# Substitutions in a minibinder against an Effusibacillus 2Fe-2S protein

The target was a 2Fe-2S iron-sulfur cluster-binding protein from Effusibacillus, possibly a single domain of it. The site comprised a helix near its C terminus and the adjoining loops.

Target sequence: MKKSKVRIMPHNKSVEVRTGTMFLTAAILARVPLQHRCGGKGSCGTCKARIDSQFPLSSLTRWEERLLSQEEIGDGFRLSCQCRVTGESTLTVPESPLQRIVKQHLKPQ

Starting binder, 63 residues: PPKVTAEEFLRVLEDYAEGHEEDEELVRLLAEHPDKLDAVMEDFVKEMGEEEFYRAWRRAMAR

Predicted structure:
């Protein structure tokens, strides 16, 4: 059973998962907030994150081509439910709308 | 679109944040400021879109 370490940023958490595991699953296991309202089906686009991987990732899926902008693709964004771990990698999770909007209104500082 | 109460909005957020520790903590903090819920809801709906928000609302109410 081969496992690969996935570092999740900016939270700087790590989790080991089997090669072939979805990056979304890795984030869930690490308890890092990453939206996935379609349950990992790829149709909602809420699981988007930047992925840097030691080894090449699979080609973009149709869902990724529809739901990611050319700028996001160029920056390394993938849908975490459409992309599987191939080796040691870093998953960079964007700030969710929940985090951004609520913090703006609460201003804890 | 139906009017969602502040209390219903909190239930939507709780469902939305389920399993995500940092989001769950933020929702609990927001619940301590009920006077801000309407403004947060307006921005949340604008950000995600009415269709997606309404779907989440129906899911939360079905529980």
């Amino acid at each position: 059973m081969k496992k690969s370490k996935v570092r999740i940023m900016p939270h700087n958490k790590s989790v080991e998962v089997r090669t072939g595991t979805m990056f979304l699953t890795a984030a869930i296991l690490a308890r890092v907030p990453l939206q996935h309202r379609c349950g990992g089906k790829g149709s909602c686009g809420t699981c988007k994150a930047r992925i840097d991987s030691q080894f090449p990732l699979s080609s973009l899926t149709r869902w990724e081509e529809r739901l990611l902008s050319q700028e996001e693709i160029g920056d390394g964004f993938r849908l975490s439910c459409q992309c599987r771990v191939t080796g040691e990698s870093t998953l960079t999770v964007p700030e969710s709308p929940l985090q951004r909007i609520v913090k703006q209104h609460l201003k804890p500082q | 679109p139906p009017k969602v109460t502040a209390e219903e909005f909190l239930r939507v957020l709780e469902d939305y944040a389920e399993g995500h520790e940092e989001d769950e903590e933020l929702v609990r903090l927001l619940a301590e400021h009920p006077d801000k819920l309407d403004a947060v809801m307006e921005d949340f709906v604008k950000e995600m879109g009415e269709e997606e928000f309404y779907r989440a609302w129906r899911r939360a109410m079905a529980r």

All structures and binding effects were computed, not measured, and may be mistaken. Each step was compared with the parent sequence, the best design up to that point, which was replaced only where stated. All substitutions were in the binder.

## Contacts with the target helix and the Arg37 loop

The first step, M48E, replaced a methionine in binder helix 3 that only grazed target Arg37. Its predicted effect on binding was neutral. Glu48 formed a salt bridge with Arg37, but binder Tyr16 stopped packing against that arginine, so gain and loss may have cancelled.

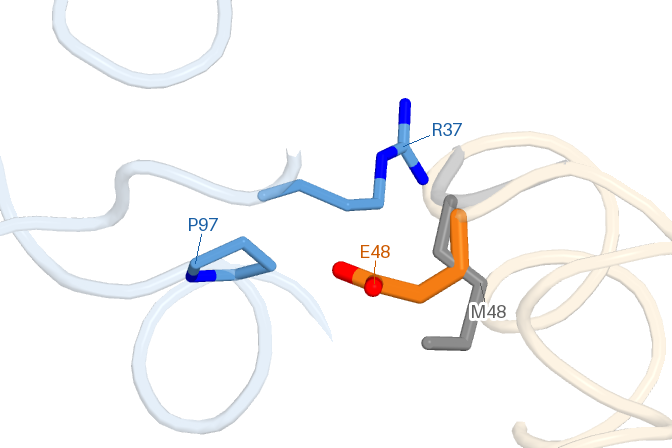
M48E near target Arg37 and Pro97, with the old side chain gray, the new one orange and target residues blue. Only one of the repeated predictions is pictured each time, with dashes for its possible hydrogen bonds; a bond that most other predictions lack is treated as absent in the text.

V27I and D43W altered a valine resting on target Leu98 and an aspartate that touched target Ile101 and hydrogen-bonded to His105. For this pair, predicted binding was lower. No reliable pose emerged. Tryptophan lacks the carboxylate that engaged the histidine, and either larger side chain could have crowded the helix.

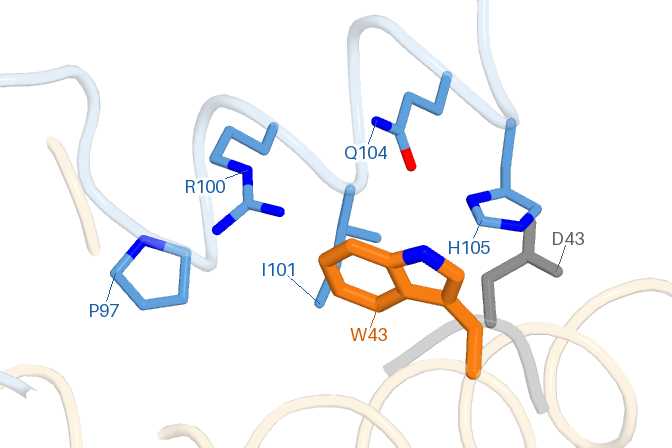
D43W beside target Arg100, Ile101 and His105.

A39G and V40Y changed two neighbors facing target His105, which the alanine brushed and the valine packed against. The sequence containing both was predicted to bind more loosely. Its placement was uncertain. Glycine tends to destabilize helices, and tyrosine may have been too large for this position.

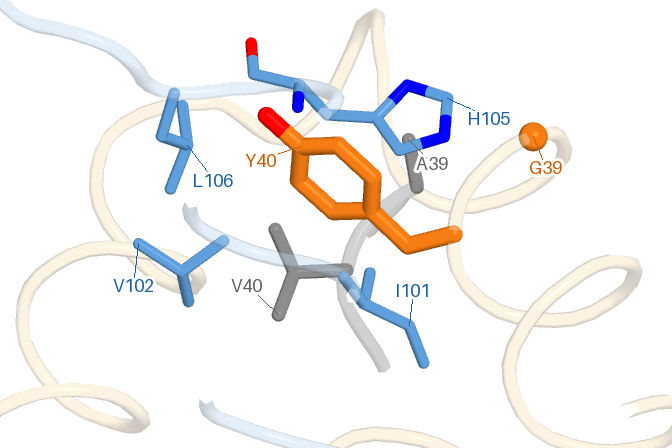
V40Y and A39G near target Ile101, Val102, His105 and Leu106.

Y16L and L29W came next. Binder Tyr16 had hydrogen-bonded to target Gln35 and packed on Gln35 and Arg37, while binder Leu29 lay against target Leu106. Versus the parent sequence, the variant was probably the weaker binder. It could not be positioned with confidence, and either the missing phenol or the added indole may have been responsible.

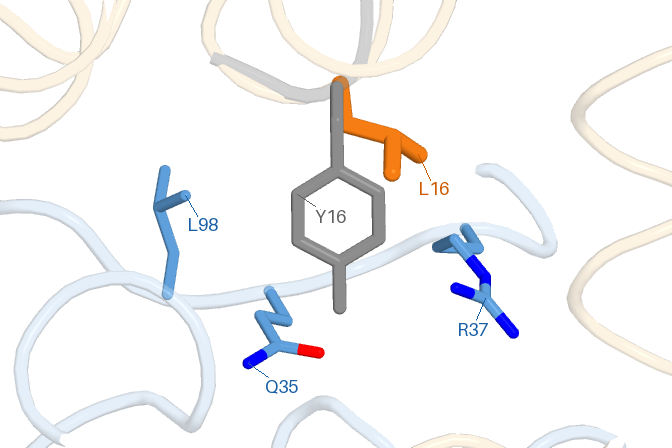
Y16L overlaid on the earlier pose, with target Gln35, Arg37 and Leu98.

E52N removed a glutamate in binder helix 4 that formed a salt bridge with target Arg37. The modelled interaction roughly matched that of the parent sequence. Asn52 hydrogen-bonded to the backbone of target Ser43 and touched Ser43 and Cys44, while binder Tyr16 lost its hydrogen bond and Phe44 some packing. The salt bridge appeared replaceable.

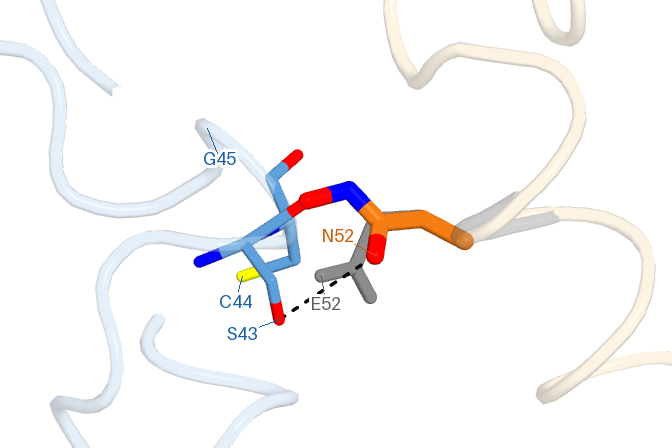
E52N beside target Ser43, Cys44 and Gly45.

L13M and E47G replaced a leucine on target Leu98 and a glutamate that paired with target Arg100 and lay across Pro97 and Ile101. Carrying both, the binder was expected to bind worse than the parent sequence. The model gave no dependable pose. Glycine can supply neither the charge nor the packing of glutamate, although the more flexible methionine may also have contributed.

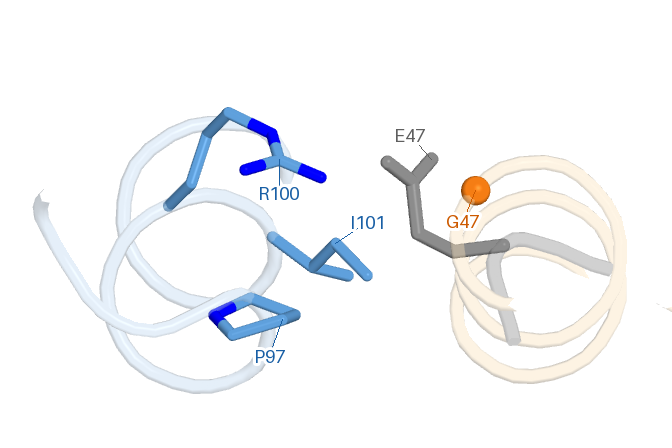
E47G facing target Pro97, Arg100 and Ile101.

H20V and V40N changed a loop histidine on target Pro33 and the valine on target His105. The predicted effect was unfavorable. The binding geometry was unresolved. Asparagine is a poor helix former, and valine lacks the ring that had met the proline, but these effects could not be separated.

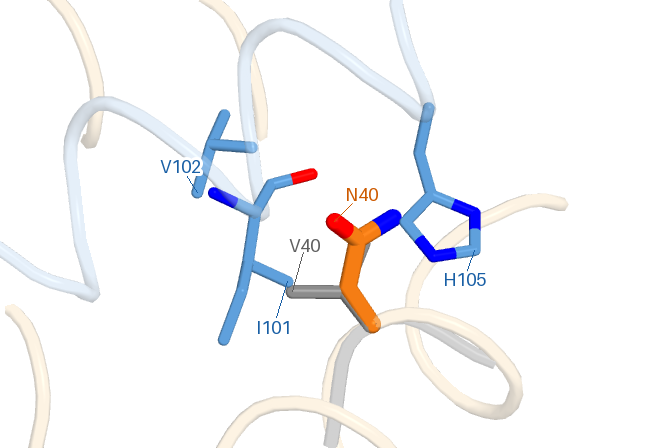
V40N overlaid on the earlier pose, with target Ile101, Val102 and His105.

## The helix face from Leu98 to His105

K3N and D23F replaced a lysine with no stable target contact and an aspartate that touched target Leu98 and hydrogen-bonded to Gln99. For this pair, predicted binding was much higher, and the variant became the parent sequence. Phe23 packed on Leu98 and Gln99, while Asn3 remained uninvolved. The pose shifted: binder Tyr16 left target Gln35 and Arg37 for Pro33, and binder Glu18 gained a salt bridge with target Lys13. An aromatic ring plausibly suited the exposed leucine better than a carboxylate, though D23F was never tested alone.

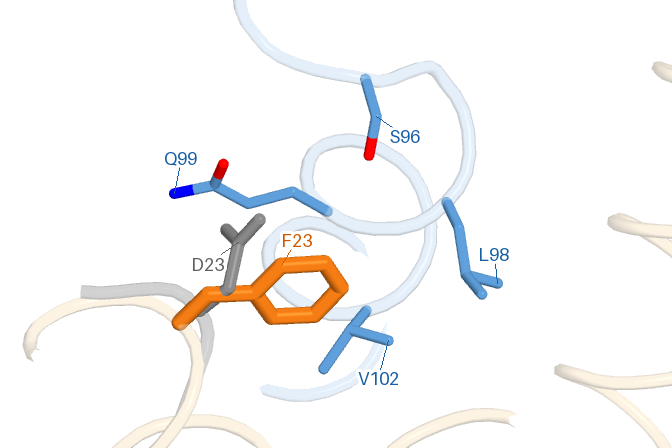
D23F with target Ser96, Leu98, Gln99 and Val102.

Y16F removed the hydroxyl from a ring now lying on target Pro33 and Leu98. The resulting sequence was predicted to bind more loosely. Phe16 kept only Leu98. Despite some added packing elsewhere, binder Leu13 lost target Leu98 and the bridge to target Lys13 disappeared. The hydroxyl may have helped position binder helix 1, but it had no hydrogen bond to the target that would explain this.

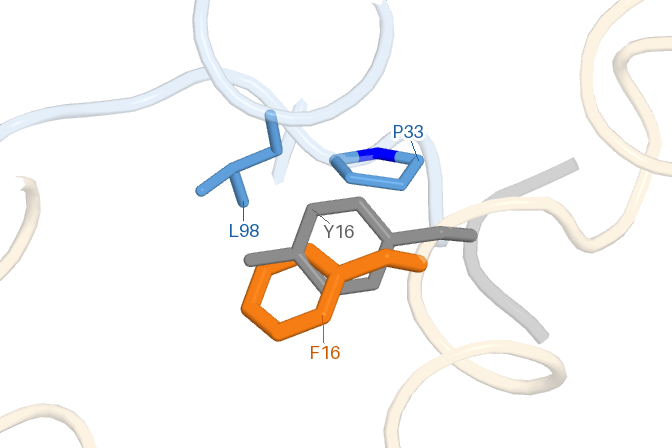
Y16F between target Pro33 and Leu98.

V40Q and R59Y altered the valine on target His105 and an arginine close to the like-charged target Arg31. Versus the parent sequence, this variant was probably a far weaker binder. No trustworthy pose was found. Any relief of charge repulsion was apparently outweighed by a poor fit of glutamine, tyrosine or both.

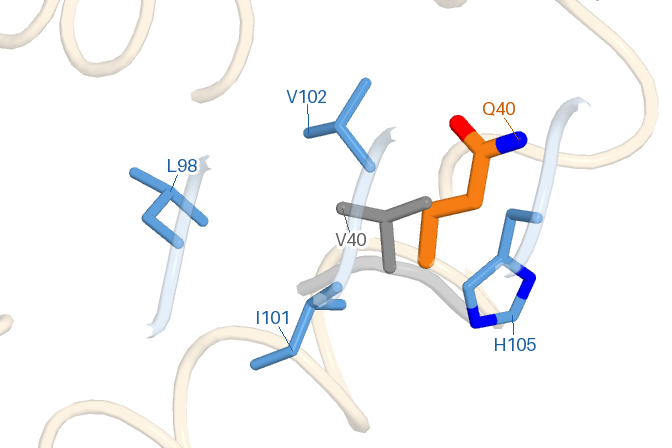
V40Q overlaid on the earlier pose, with target Leu98, Ile101, Val102 and His105.

F44L and M48Q replaced a phenylalanine on target Leu98 and a methionine now packed on target Gln35 and Pro97. The modelled interaction was stronger than that of the parent sequence, and both substitutions were carried forward. Leu44 reached Leu98 and Ile101, whereas Gln48 made only glancing contact. Binder Phe23 gained target Val102, and binder Val40 gained Ile101 and Val102, although binder His20 lost a hydrogen bond and Glu47 some packing. The smaller leucine may have let the helices settle together, but its share was not isolated.

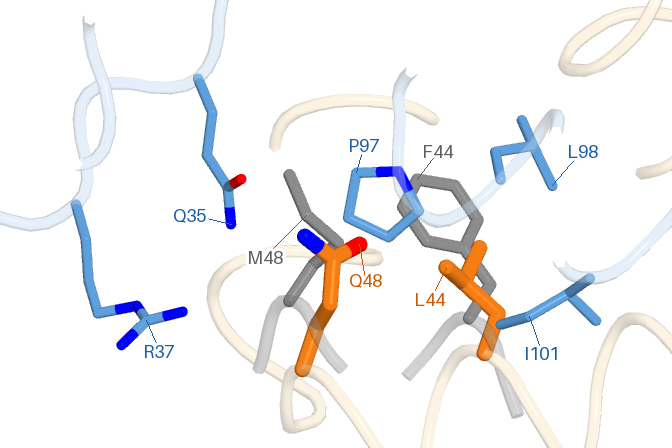
F44L and M48Q with target Gln35, Arg37, Pro97, Leu98 and Ile101.

## The loop from Arg31 to Gln35

E52S shortened a glutamate that by now scarcely reached target Gln35. The binder was expected to bind like the parent sequence. Ser52 had no persistent contact, and binder Gln48 gained a hydrogen bond to Gln35. The glutamate had apparently contributed little.

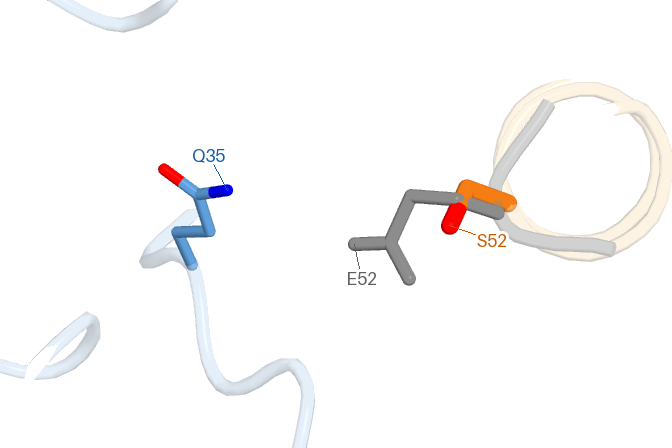
E52S near target Gln35.

E52Y put an aromatic ring in place of the same marginal glutamate. The predicted effect was favorable, and this variant became the parent sequence. Tyr52 packed on target Gln35 and Pro97, and binder Phe9, Tyr16 and Glu47 gained contacts with target Leu98, Ser96 and Ile101, respectively. The ring probably covered surface that the smaller polar residues had left open.

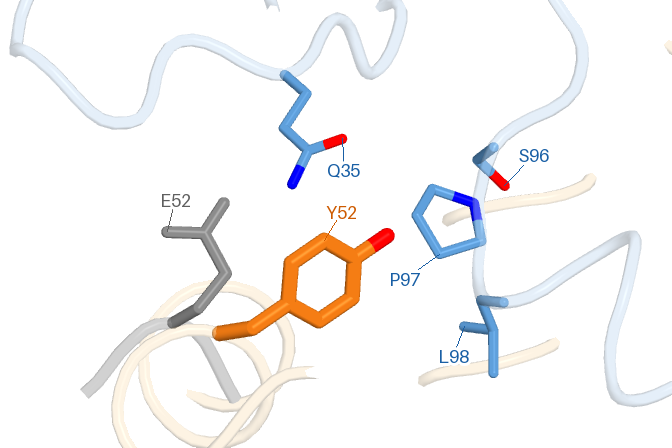
E52Y with target Gln35, Ser96, Pro97 and Leu98.

R59W replaced an arginine that, despite the shared charge, packed on target Arg31 and hydrogen-bonded to its backbone, while also touching Pro33. For R59W, predicted binding was much lower. Trp59 packed on target Arg31, Val32 and Pro33, but the backbone bond vanished, as did the hydrogen bond from binder Gln48 to target Gln35 and packing by binder Tyr16 and Arg63. The arginine's reach and hydrogen bonding seemed to matter more than the repulsion.

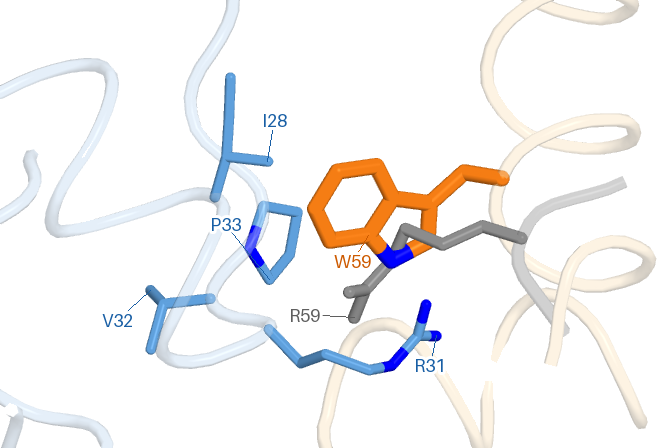
R59W against target Ile28, Arg31, Val32 and Pro33.

## Contacts from binder helices 2 and 3

V40T introduced a hydroxyl where valine packed on target Ile101, Val102 and His105. This sequence was predicted to bind about as tightly as the parent sequence. Thr40 kept all those contacts. Binder Leu29 gained target Leu106, and binder Lys36 lost its hydrogen bond to the His105 backbone. Threonine shares valine's branched shape, suggesting that shape mattered more here than strict hydrophobicity.

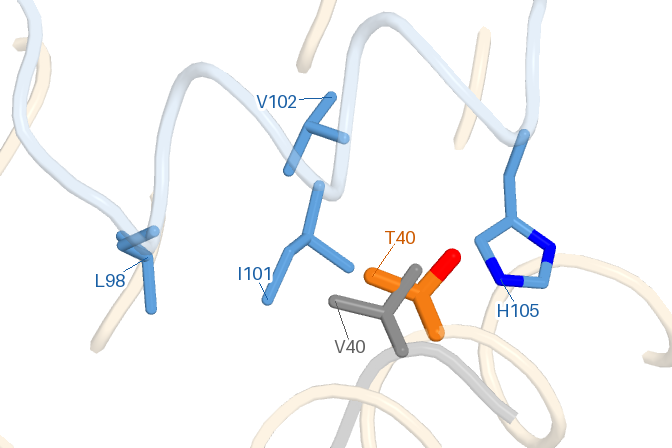
V40T among target Leu98, Ile101, Val102 and His105.

F23I and Q48E replaced the ring on target Leu98, Gln99 and Val102 and a glutamine that hydrogen-bonded to target Gln35 and Arg37 and touched Pro97. Versus the parent sequence, the variant was probably a much weaker binder. The pose moved, leaving Ile23 on Pro33 and Gln99, away from Leu98 and Val102. Glu48 bridged to Arg37, but binder Asp15 lost its salt bridge to target Arg31 and binder Tyr16 its backbone bond to target His11. Glu48 had been tolerated earlier, which pointed toward the lost ring, though that was in a different pose.

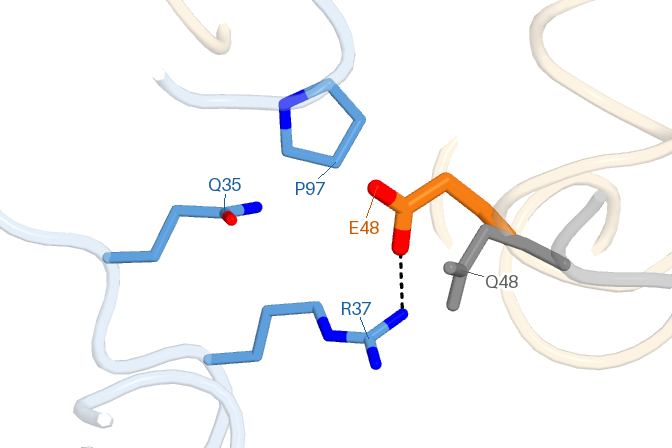
Q48E with target Gln35, Arg37 and Pro97.

D43E and L44R lengthened the aspartate bonded to target His105 and replaced the leucine on target Leu98 and Ile101. The modelled interaction was far weaker than that of the parent sequence. No pose could be assigned reliably. Burying a charge against these nonpolar residues was probably costly, and the longer acid may also have missed the histidine.

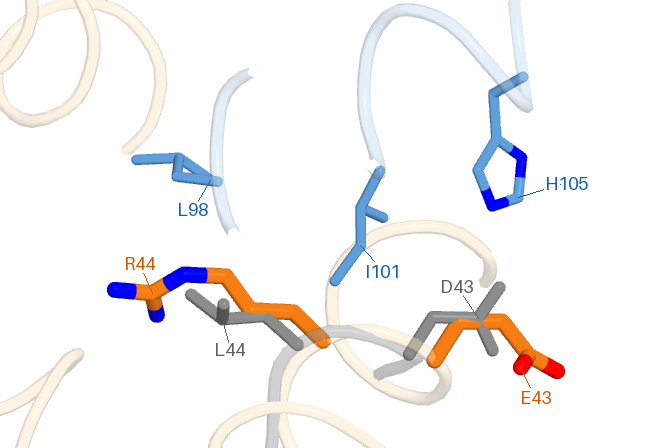
L44R and D43E overlaid on the earlier pose, with target Leu98, Ile101 and His105.

## The interface as a whole

The best design carried K3N, D23F, F44L, M48Q and E52Y. It had a confidently modelled interface and was predicted to bind far better than the start.

Final sequence: PPNVTAEEFLRVLEDYAEGHEEFEELVRLLAEHPDKLDAVMEDLVKEQGEEYFYRAWRRAMAR

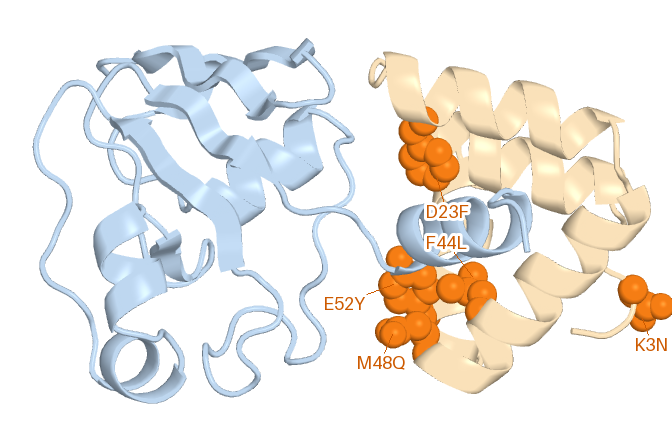
The final complex, with the target pale blue, the binder pale orange and side chains differing from the start as orange spheres.

The predictions favored nonpolar cover for target Leu98, Ile101, Val102 and Leu106. On the binder, this meant an aromatic ring at 23, leucine at 44 and a small branched residue at 40, supported by Phe9, Leu13, Leu26 and Leu30. Tyrosine was preferred at 16, against target Pro33 and Leu98, and at 52, against target Gln35 and Pro97.

Around this core, the favored design used polar side chains: binder Asp15, Glu18 and Glu47 opposite target Arg31, Lys13 and Arg100, Asp43 at target His105, Gln48 at target Gln35 and Arg37, and Arg59 at the target Arg31 backbone. A salt bridge to Arg37 brought no evident advantage.

The predictions disfavored phenylalanine at binder position 16 and tryptophan at 59. With less certainty, because they were tested only in pairs, they also argued against losing the ring at 23, charge at 44, larger residues at 40 or 43, and glycine in binder helix 3.